# Reading a nanobody interface on a bacterial peptidyl-prolyl isomerase

The surface this nanobody covers on its target, a bacterial peptidyl-prolyl cis-trans isomerase, is a pocket lined with aromatic side chains and bordered by loops, one of them rich in glycine. Every structure and binding outcome here is computed rather than measured.

Target sequence: MSTDNVDELQVIDHTQGEGDEAVSGKSIVVHYSGWLYDEVGTDNKGSKFDSSLDRNDPFSFVLGAGMVIKGWDQGFAGMKVGGKRTLIIPADMGYGAAGAGGVIPPNATLVFEVELLEVRG

Starting nanobody: QVKLQESGGGLVQPGGSLRLSCASSVPVSRLRLMGWYRQAPGKQRELVAGIAGDGRANYADSVKGRFTISRDDAKNTVFLQMNSLTTEDTAVYYCNAYLSMIRPGDKYWGQGTQVTVSS

The two are predicted to dock like this:
Amino acid sequence: MSTDNVDELQVIDHTQGEGDEAVSGKSIVVHYSGWLYDEVGTDNKGSKFDSSLDRNDPFSFVLGAGMVIKGWDQGFAGMKVGGKRTLIIPADMGYGAAGAGGVIPPNATLVFEVELLEVRG
Amino acid sequence: QVKLQESGGGLVQPGGSLRLSCASSVPVSRLRLMGWYRQAPGKQRELVAGIAGDGRANYADSVKGRFTISRDDAKNTVFLQMNSLTTEDTAVYYCNAYLSMIRPGDKYWGQGTQVTVSS
């Protein structure tokens, strides 16, 4: 049985939060770091392409509103403030065949480490 | 929200040079990634060069060694220096910018500038 291809969103919880829950329709504030997926890399991490932590600049969006890549709209759901997750996102829930400006190649699987900082109204 | 305006295109002989400019309505220091794409008649738009917020540049294989992308934060401008031009470089060149890598709606395009390489 093969599980070596990433064809669905994988959500791996590391820390359960104790605060407000991220639900569709709410504005949330997060920290994240993103890497290209590497099957043989440590923790499946290849090249890092972005990080809000490196800039000390928390990122906000309305969950479930189609404002962000699909893997995020689905992957943050149910997190509570203080929670930390790894999201492994297949290309069709990320940047697809188009990629992003040569930084994200076509059809790339992504690895994100994320932390939920705040849920707003 | 981000407006991009290209300039510097024109008609040039093979072997010649042009320098394209892309002025941004917001500080380029806020942009995660800027770049140049081109589209020749009947072809798909293709990446030419990109420059990340930290200054790292990347290039399509077809232009490596001939084209240089750079940014000038004081002028809010990204440049594409094009040397050793050939007729295969004829295209409309578009400036592109990402305000966010995560939000698809934070990707912006200029209107394009024509580059024509002809004898």

Residues are numbered sequentially along each chain, not by an antibody scheme. At the start, the binder's CDR3 places Ile102 in the pocket, against target Tyr32, Phe59, Val68, Trp72 and Phe112. Binder Leu33 and Leu47 meet the glycine-rich loop, which spans target Gly99 to Val103. All changes are to the binder, and each candidate is compared with its parent, the best design up to that point.

## The pocket rim and the glycine-rich loop

Q: Is the interaction with the target likely to be reinforced by L33G/Y98L/R103K?

A: No, it is likely to be badly undermined. Binder Gly33 has no side chain to fill the space against target Gly101 and Val103, though Leu98 still meets target Ala100. In CDR3, Lys103 keeps arginine's charge and its contact with target Phe59, but loses the hydrogen bond to the target's Ser60 backbone. The binder shifts, and new hydrogen bonds to the glycine-rich loop evidently do not compensate.

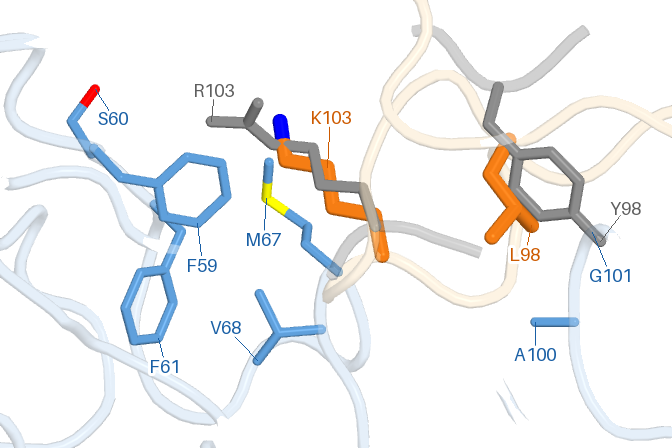
R103K and Y98L near target Phe59, Ser60 and Ala100, with old side chains gray, new ones orange and target residues blue. Each close-up shows one of several predicted models, with close polar atoms joined by dashes; some don't hold up in repeat predictions, and the text doesn't count them.

Q: Would R56T/N58A/R103T hurt how this binder sticks to the target?

A: Yes, it is predicted to hurt. In CDR2, Ala58 settles against target Gly102 and Val103, while Thr56 only grazes Val103. The short Thr103 in CDR3 hardly reaches target Phe59 and makes no hydrogen bond to Ser60. That loss may outweigh the gains, but the three changes cannot be separated.

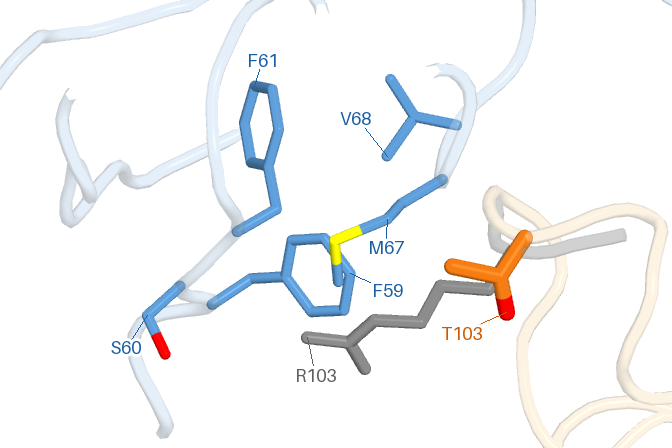
R103T beside target Phe59, Ser60, Met67 and Val68.

## CDR1 and the tip of CDR3

Q: I'm worried R32L might wreck binding. Should I be?

A: Yes, binding is predicted to worsen sharply. Binder Arg32 in CDR1 lies against target Arg55, so removing one of two neighboring positive charges looks attractive on paper. Yet leucine leaves the model without a reliable binding arrangement. Arginine apparently supplies something that outweighs any repulsion.

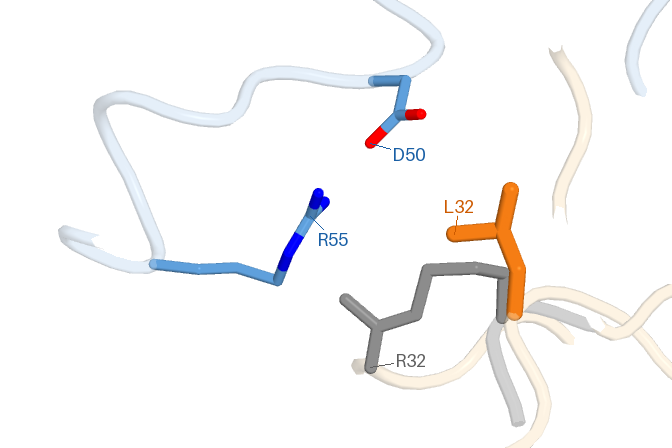
R32L near target Asp50 and Arg55.

Q: If R32W/I102P/P104R were adopted, would it be worth keeping for binding purposes?

A: No, predicted binding declines steeply, and no dependable complex emerges. In the parent, binder Ile102 fills the pocket and forms a backbone hydrogen bond with target Ile69, while Pro104 rests on target Val68. Proline at 102 has no backbone NH to donate, which could disrupt that pairing. Arg32 and Pro104 are also replaced, so the cause remains open.

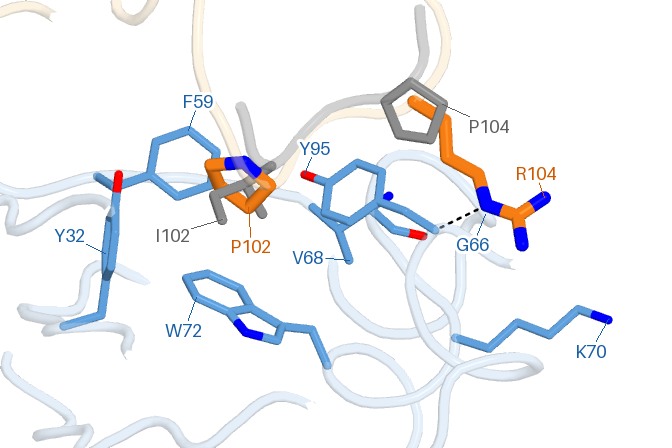
I102P and P104R among target Tyr32, Phe59, Val68, Trp72 and Tyr95.

Q: If the R103Y variant were made, would it lose grip on the target?

A: Yes, its modelled grip loosens greatly. Binder Tyr103 lies against target Phe59 and Met67, but the hydrogen bond to target Ser60 is gone. So is the backbone bond between binder Ile102 and target Ile69. This single change suggests that Arg103 helps seat its neighbor in the pocket, which greasy contact alone does not achieve.

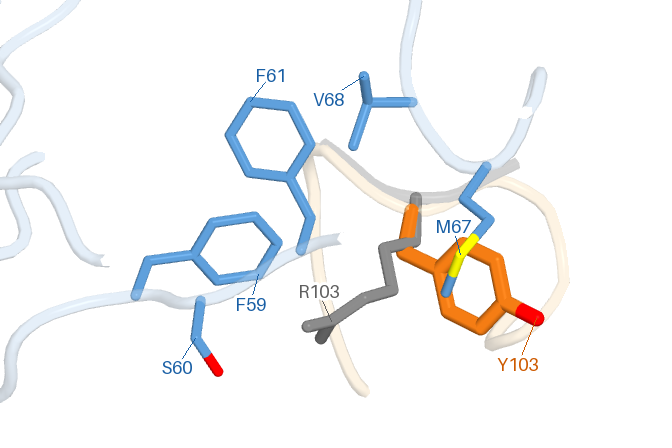
R103Y beside target Phe59, Ser60 and Met67.

Q: If the binder carried R32K/Y98K/M101V/I102M, would its binding to the target get stronger?

A: No, it is expected to become much weaker, with no trustworthy placement of the binder. The replaced residues meet target Arg55, Ala100, Asp50 and the aromatic pocket, respectively. Branched valine could disturb the backbone hydrogen bond from binder position 101 to target Tyr95, and flexible methionine could fit the pocket less firmly. Neither idea is tested alone, nor is lysine at 32.

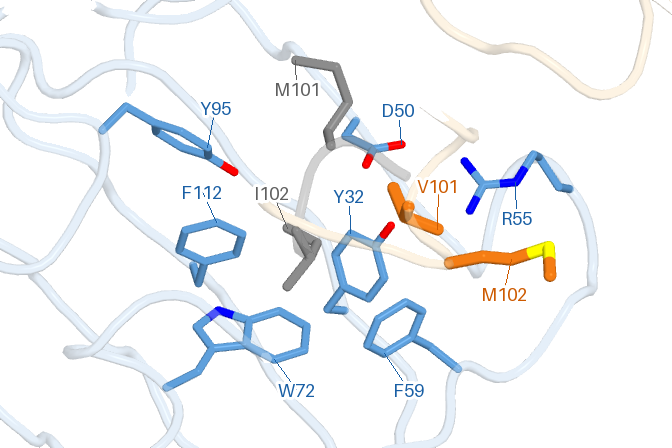
I102M and M101V laid onto the parent's pose, near target Tyr32, Asp50, Trp72 and Tyr95.

Q: Is the interaction with the target likely to be reinforced by L33V/N58K/Y98F/R103G?

A: No, it is likely to be severely undermined, and the model cannot position the binder with confidence. Binder Gly103 has no side chain to reach target Phe59 or Ser60, and Val33 is shorter than the leucine that meets target Gly101 and Val103. Both are plausible causes, though Lys58 and Phe98, also facing the glycine-rich loop, may contribute.

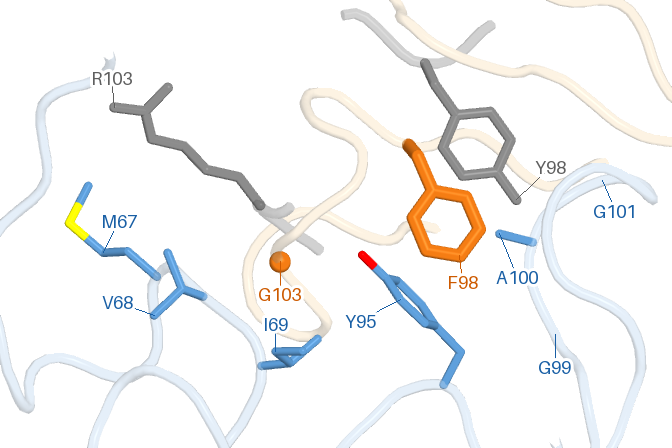
R103G and Y98F with target Met67, Val68, Ala100 and Gly101.

Q: Would R32M hurt how this binder sticks to the target?

A: Yes, it is predicted to hurt a great deal. Binder Met32 still lies against target Arg55, now without the like charge, while binder Met101 trades its contact with target Asp50 for one with Ile104. These contacts do not fully explain the drop. Together with R32L, the result suggests that a hydrophobic chain cannot stand in for arginine here.

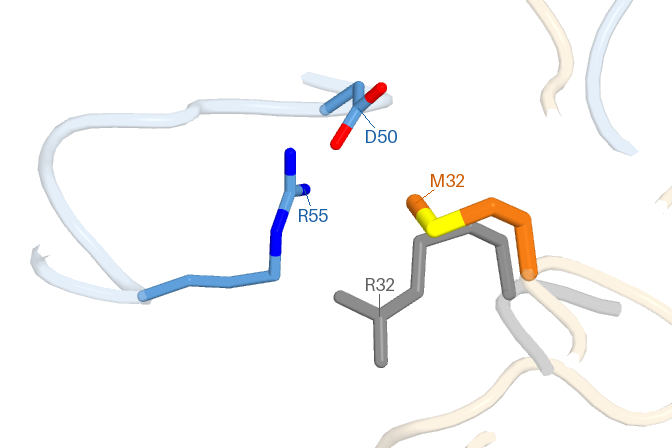
R32M near target Asp50 and Arg55.

Q: I'm worried R103W might wreck binding. Should I be?

A: Yes, predicted binding is far worse, and no convincing complex forms in the model. Tryptophan is bulky and rigid, and probably cannot copy the way binder Arg103 lies along target Phe59 while bonding to the Ser60 backbone. Like tyrosine, it offers a ring where a long chain with a polar tip seems to fit better.

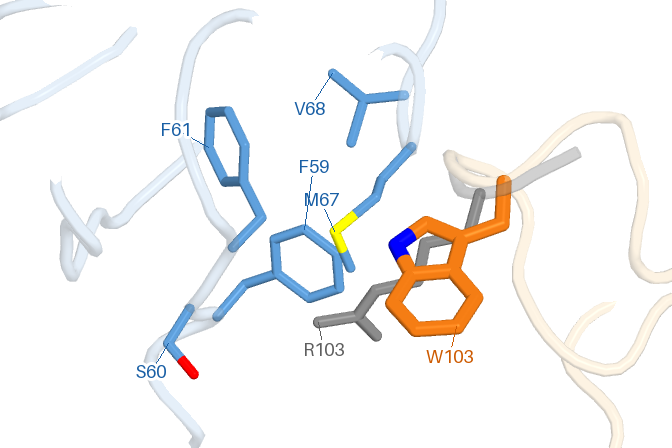
R103W beside target Phe59, Ser60 and Phe61.

## The aromatic pocket and the CDR2 flank

Q: If N58A/M101L/I102L were adopted, would it be worth keeping for binding purposes?

A: Yes, predicted binding improves, and this candidate becomes the parent. Binder Leu102 gives up target Val68 but keeps the aromatic contacts and the backbone bond with Ile69. Binder Leu101 preserves methionine's contacts with target Asp50 and Tyr95. Binder Ala58 rests on target Gly102, which asparagine only brushed, and binder Arg56 gains a hydrogen bond to the target's Lys48 backbone. The set seems to refine the fit while preserving its anchors, though no one change can take the credit.

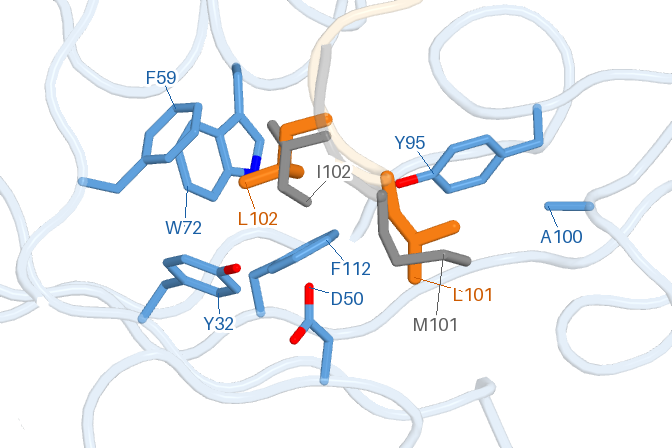
I102L and M101L among target Tyr32, Asp50, Phe59, Trp72, Tyr95 and Phe112.

Q: If the G50V variant were made, would it lose grip on the target?

A: Yes, its grip is expected to loosen. Valine at this CDR2 position makes only glancing contact with target Gly101, as glycine does, but the surroundings change. Binder Tyr98 gains a hydrogen bond to the Gly101 backbone, while framework Tyr37 loses its own. Binder Leu47 also parts from target Gly101, and Leu33 from Ala100. The added bulk may displace the glycine-rich loop.

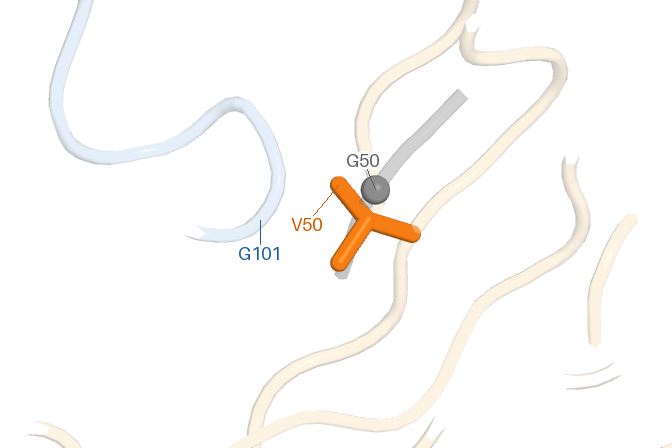
G50V beside target Gly101.

Q: If the binder carried L33A/Y98N/L101Y/R103G, would its binding to the target get stronger?

A: No, it is predicted to weaken drastically, with no reliable docked structure. Binder Ala33 and Asn98 offer less surface to target Ala100 and its loop, Tyr101 adds bulk near target Asp50, and Gly103 removes the side chain that reaches target Ser60. Any of these could be responsible.

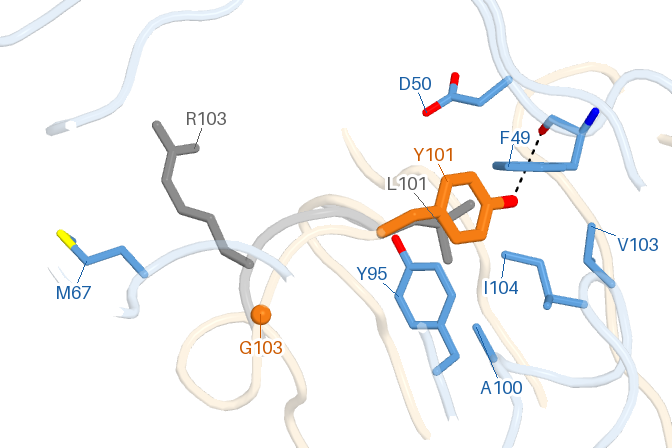
L101Y and R103G with target Phe49, Asp50, Met67 and Tyr95.

Q: Is the interaction with the target likely to be reinforced by M34S/A52L/S100D/G105D?

A: Yes, it is likely reinforced, and all four changes pass into the new parent. In CDR2, Leu52 reaches target Val103, which alanine scarcely touches. In CDR3, Asp100 makes fuller contact with target Phe59 than serine does, and Pro104 moves from target Val68 to Ile69. Binder positions 34 and 105 have no lasting target contact before or after. Better hydrophobic filling by Leu52 is a reasonable explanation, but it is not isolated.

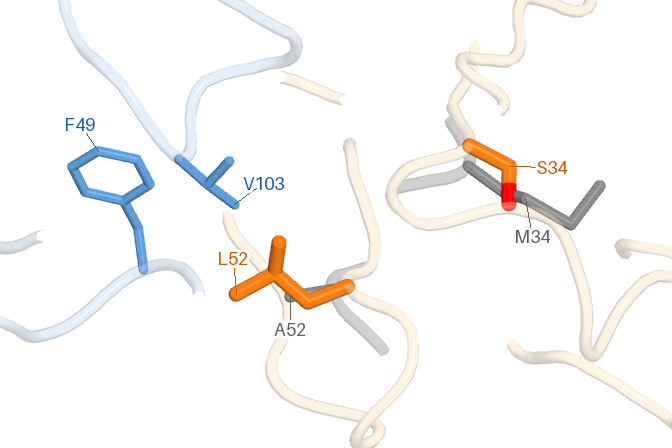
A52L and M34S with target Phe49 and Val103.

## Where CDR1 and CDR2 meet the target

Q: Would L33I hurt how this binder sticks to the target?

A: Yes, it is predicted to hurt badly. Binder Ile33 still meets target Ala100 and Val103, but binder Tyr37 loses its hydrogen bond to target Gly101, and binder Ala58 separates from target Gly102 and Val103. A new contact between binder Leu101 and target Phe49 does not make up for this. Isoleucine branches closer to the backbone than leucine, which may be enough to unseat the glycine-rich loop.

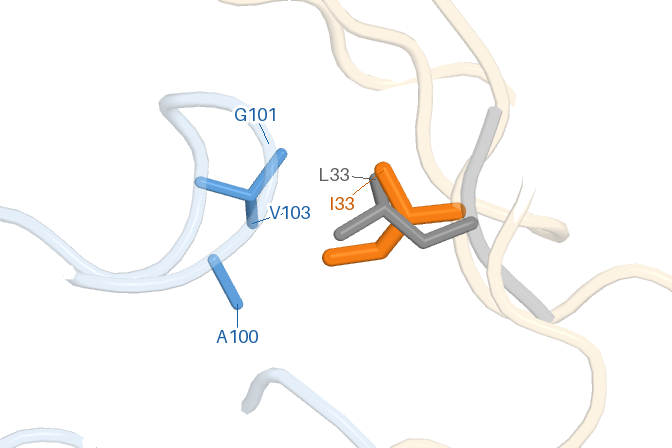
L33I beside target Ala100, Gly101 and Val103.

Q: I'm worried D54N might wreck binding. Should I be?

A: No, it should enhance binding according to the model, and this candidate becomes the parent. Binder Asp54 in CDR2 has no consistent target contact, whereas Asn54 just brushes target Lys48. The gain belongs to this single change, but so faint a contact does not explain it, especially as a negative charge is removed near a lysine.

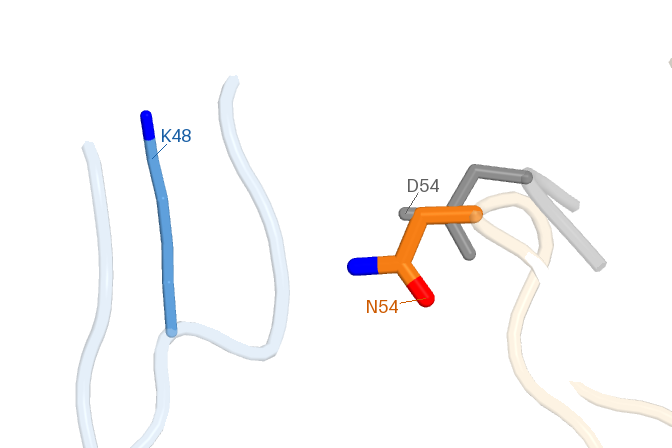
D54N near target Lys48.

Q: If R32V/I51P/N54D were adopted, would it be worth keeping for binding purposes?

A: No, predicted binding falls heavily, and the binder's placement becomes unreliable. Val32 removes the binder arginine that lies against target Arg55, and Asp54 reverses a favorable change. Pro51 replaces an isoleucine that only skims target Val103, but it could distort the CDR2 backbone. Their separate effects are unknown.

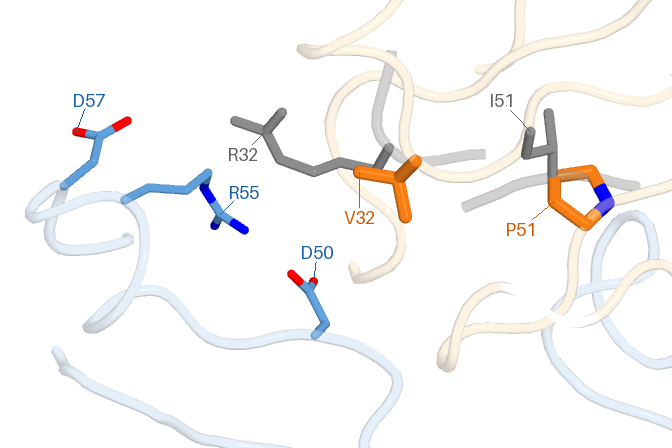
R32V and I51P with target Asp50, Arg55 and Asp57.

## What this target wants from a binder

The best design is the D54N candidate, which carries M34S/A52L/D54N/N58A/S100D/M101L/I102L/G105D relative to the start. Its predicted binding is far better than the starting nanobody's, and its interface is modelled with confidence.

Final nanobody: QVKLQESGGGLVQPGGSLRLSCASSVPVSRLRLSGWYRQAPGKQRELVAGILGNGRAAYADSVKGRFTISRDDAKNTVFLQMNSLTTEDTAVYYCNAYLDLLRPDDKYWGQGTQVTVSS

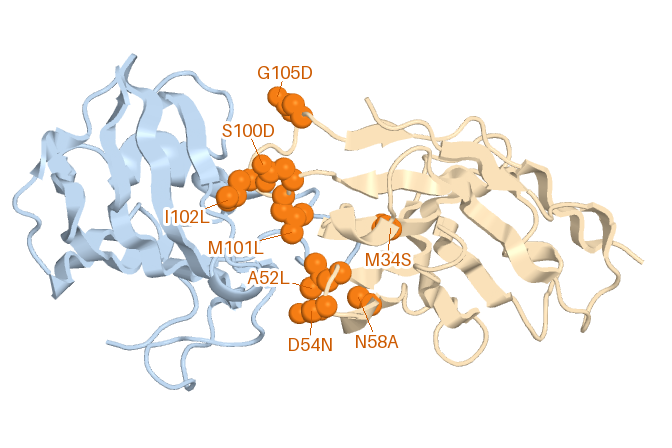
The whole final complex, with the target pale blue, the binder pale orange and side chains that differ from the start as orange spheres.

In the pocket, the predictions favor an aliphatic side chain at binder position 102, leucine in the best design, against target Tyr32, Phe59, Trp72 and Phe112. Backbone hydrogen bonds from binder 102 to target Ile69 and from binder 101 to target Tyr95 accompany this fit. They also favor binder Arg103, which lies on target Phe59 and bonds to Ser60, and binder Arg32, despite its closeness to target Arg55. Every candidate replacing either arginine fares worse, and single changes specifically count against aromatics at 103 and against leucine or methionine at 32.

Along the glycine-rich loop, the predictions favor leucine at binder 33, glycine at 50, and an intact hydrogen bond from binder Tyr37 to target Gly101. Isoleucine at 33 and valine at 50 each break that bond and are best avoided. Asparagine is preferred to aspartate at binder 54. Binder Leu52 and Ala58 add hydrophobic contact around target Val103, and Asp100 meets target Phe59, but these, like the leucines at 101 and 102, are supported only as parts of combined changes.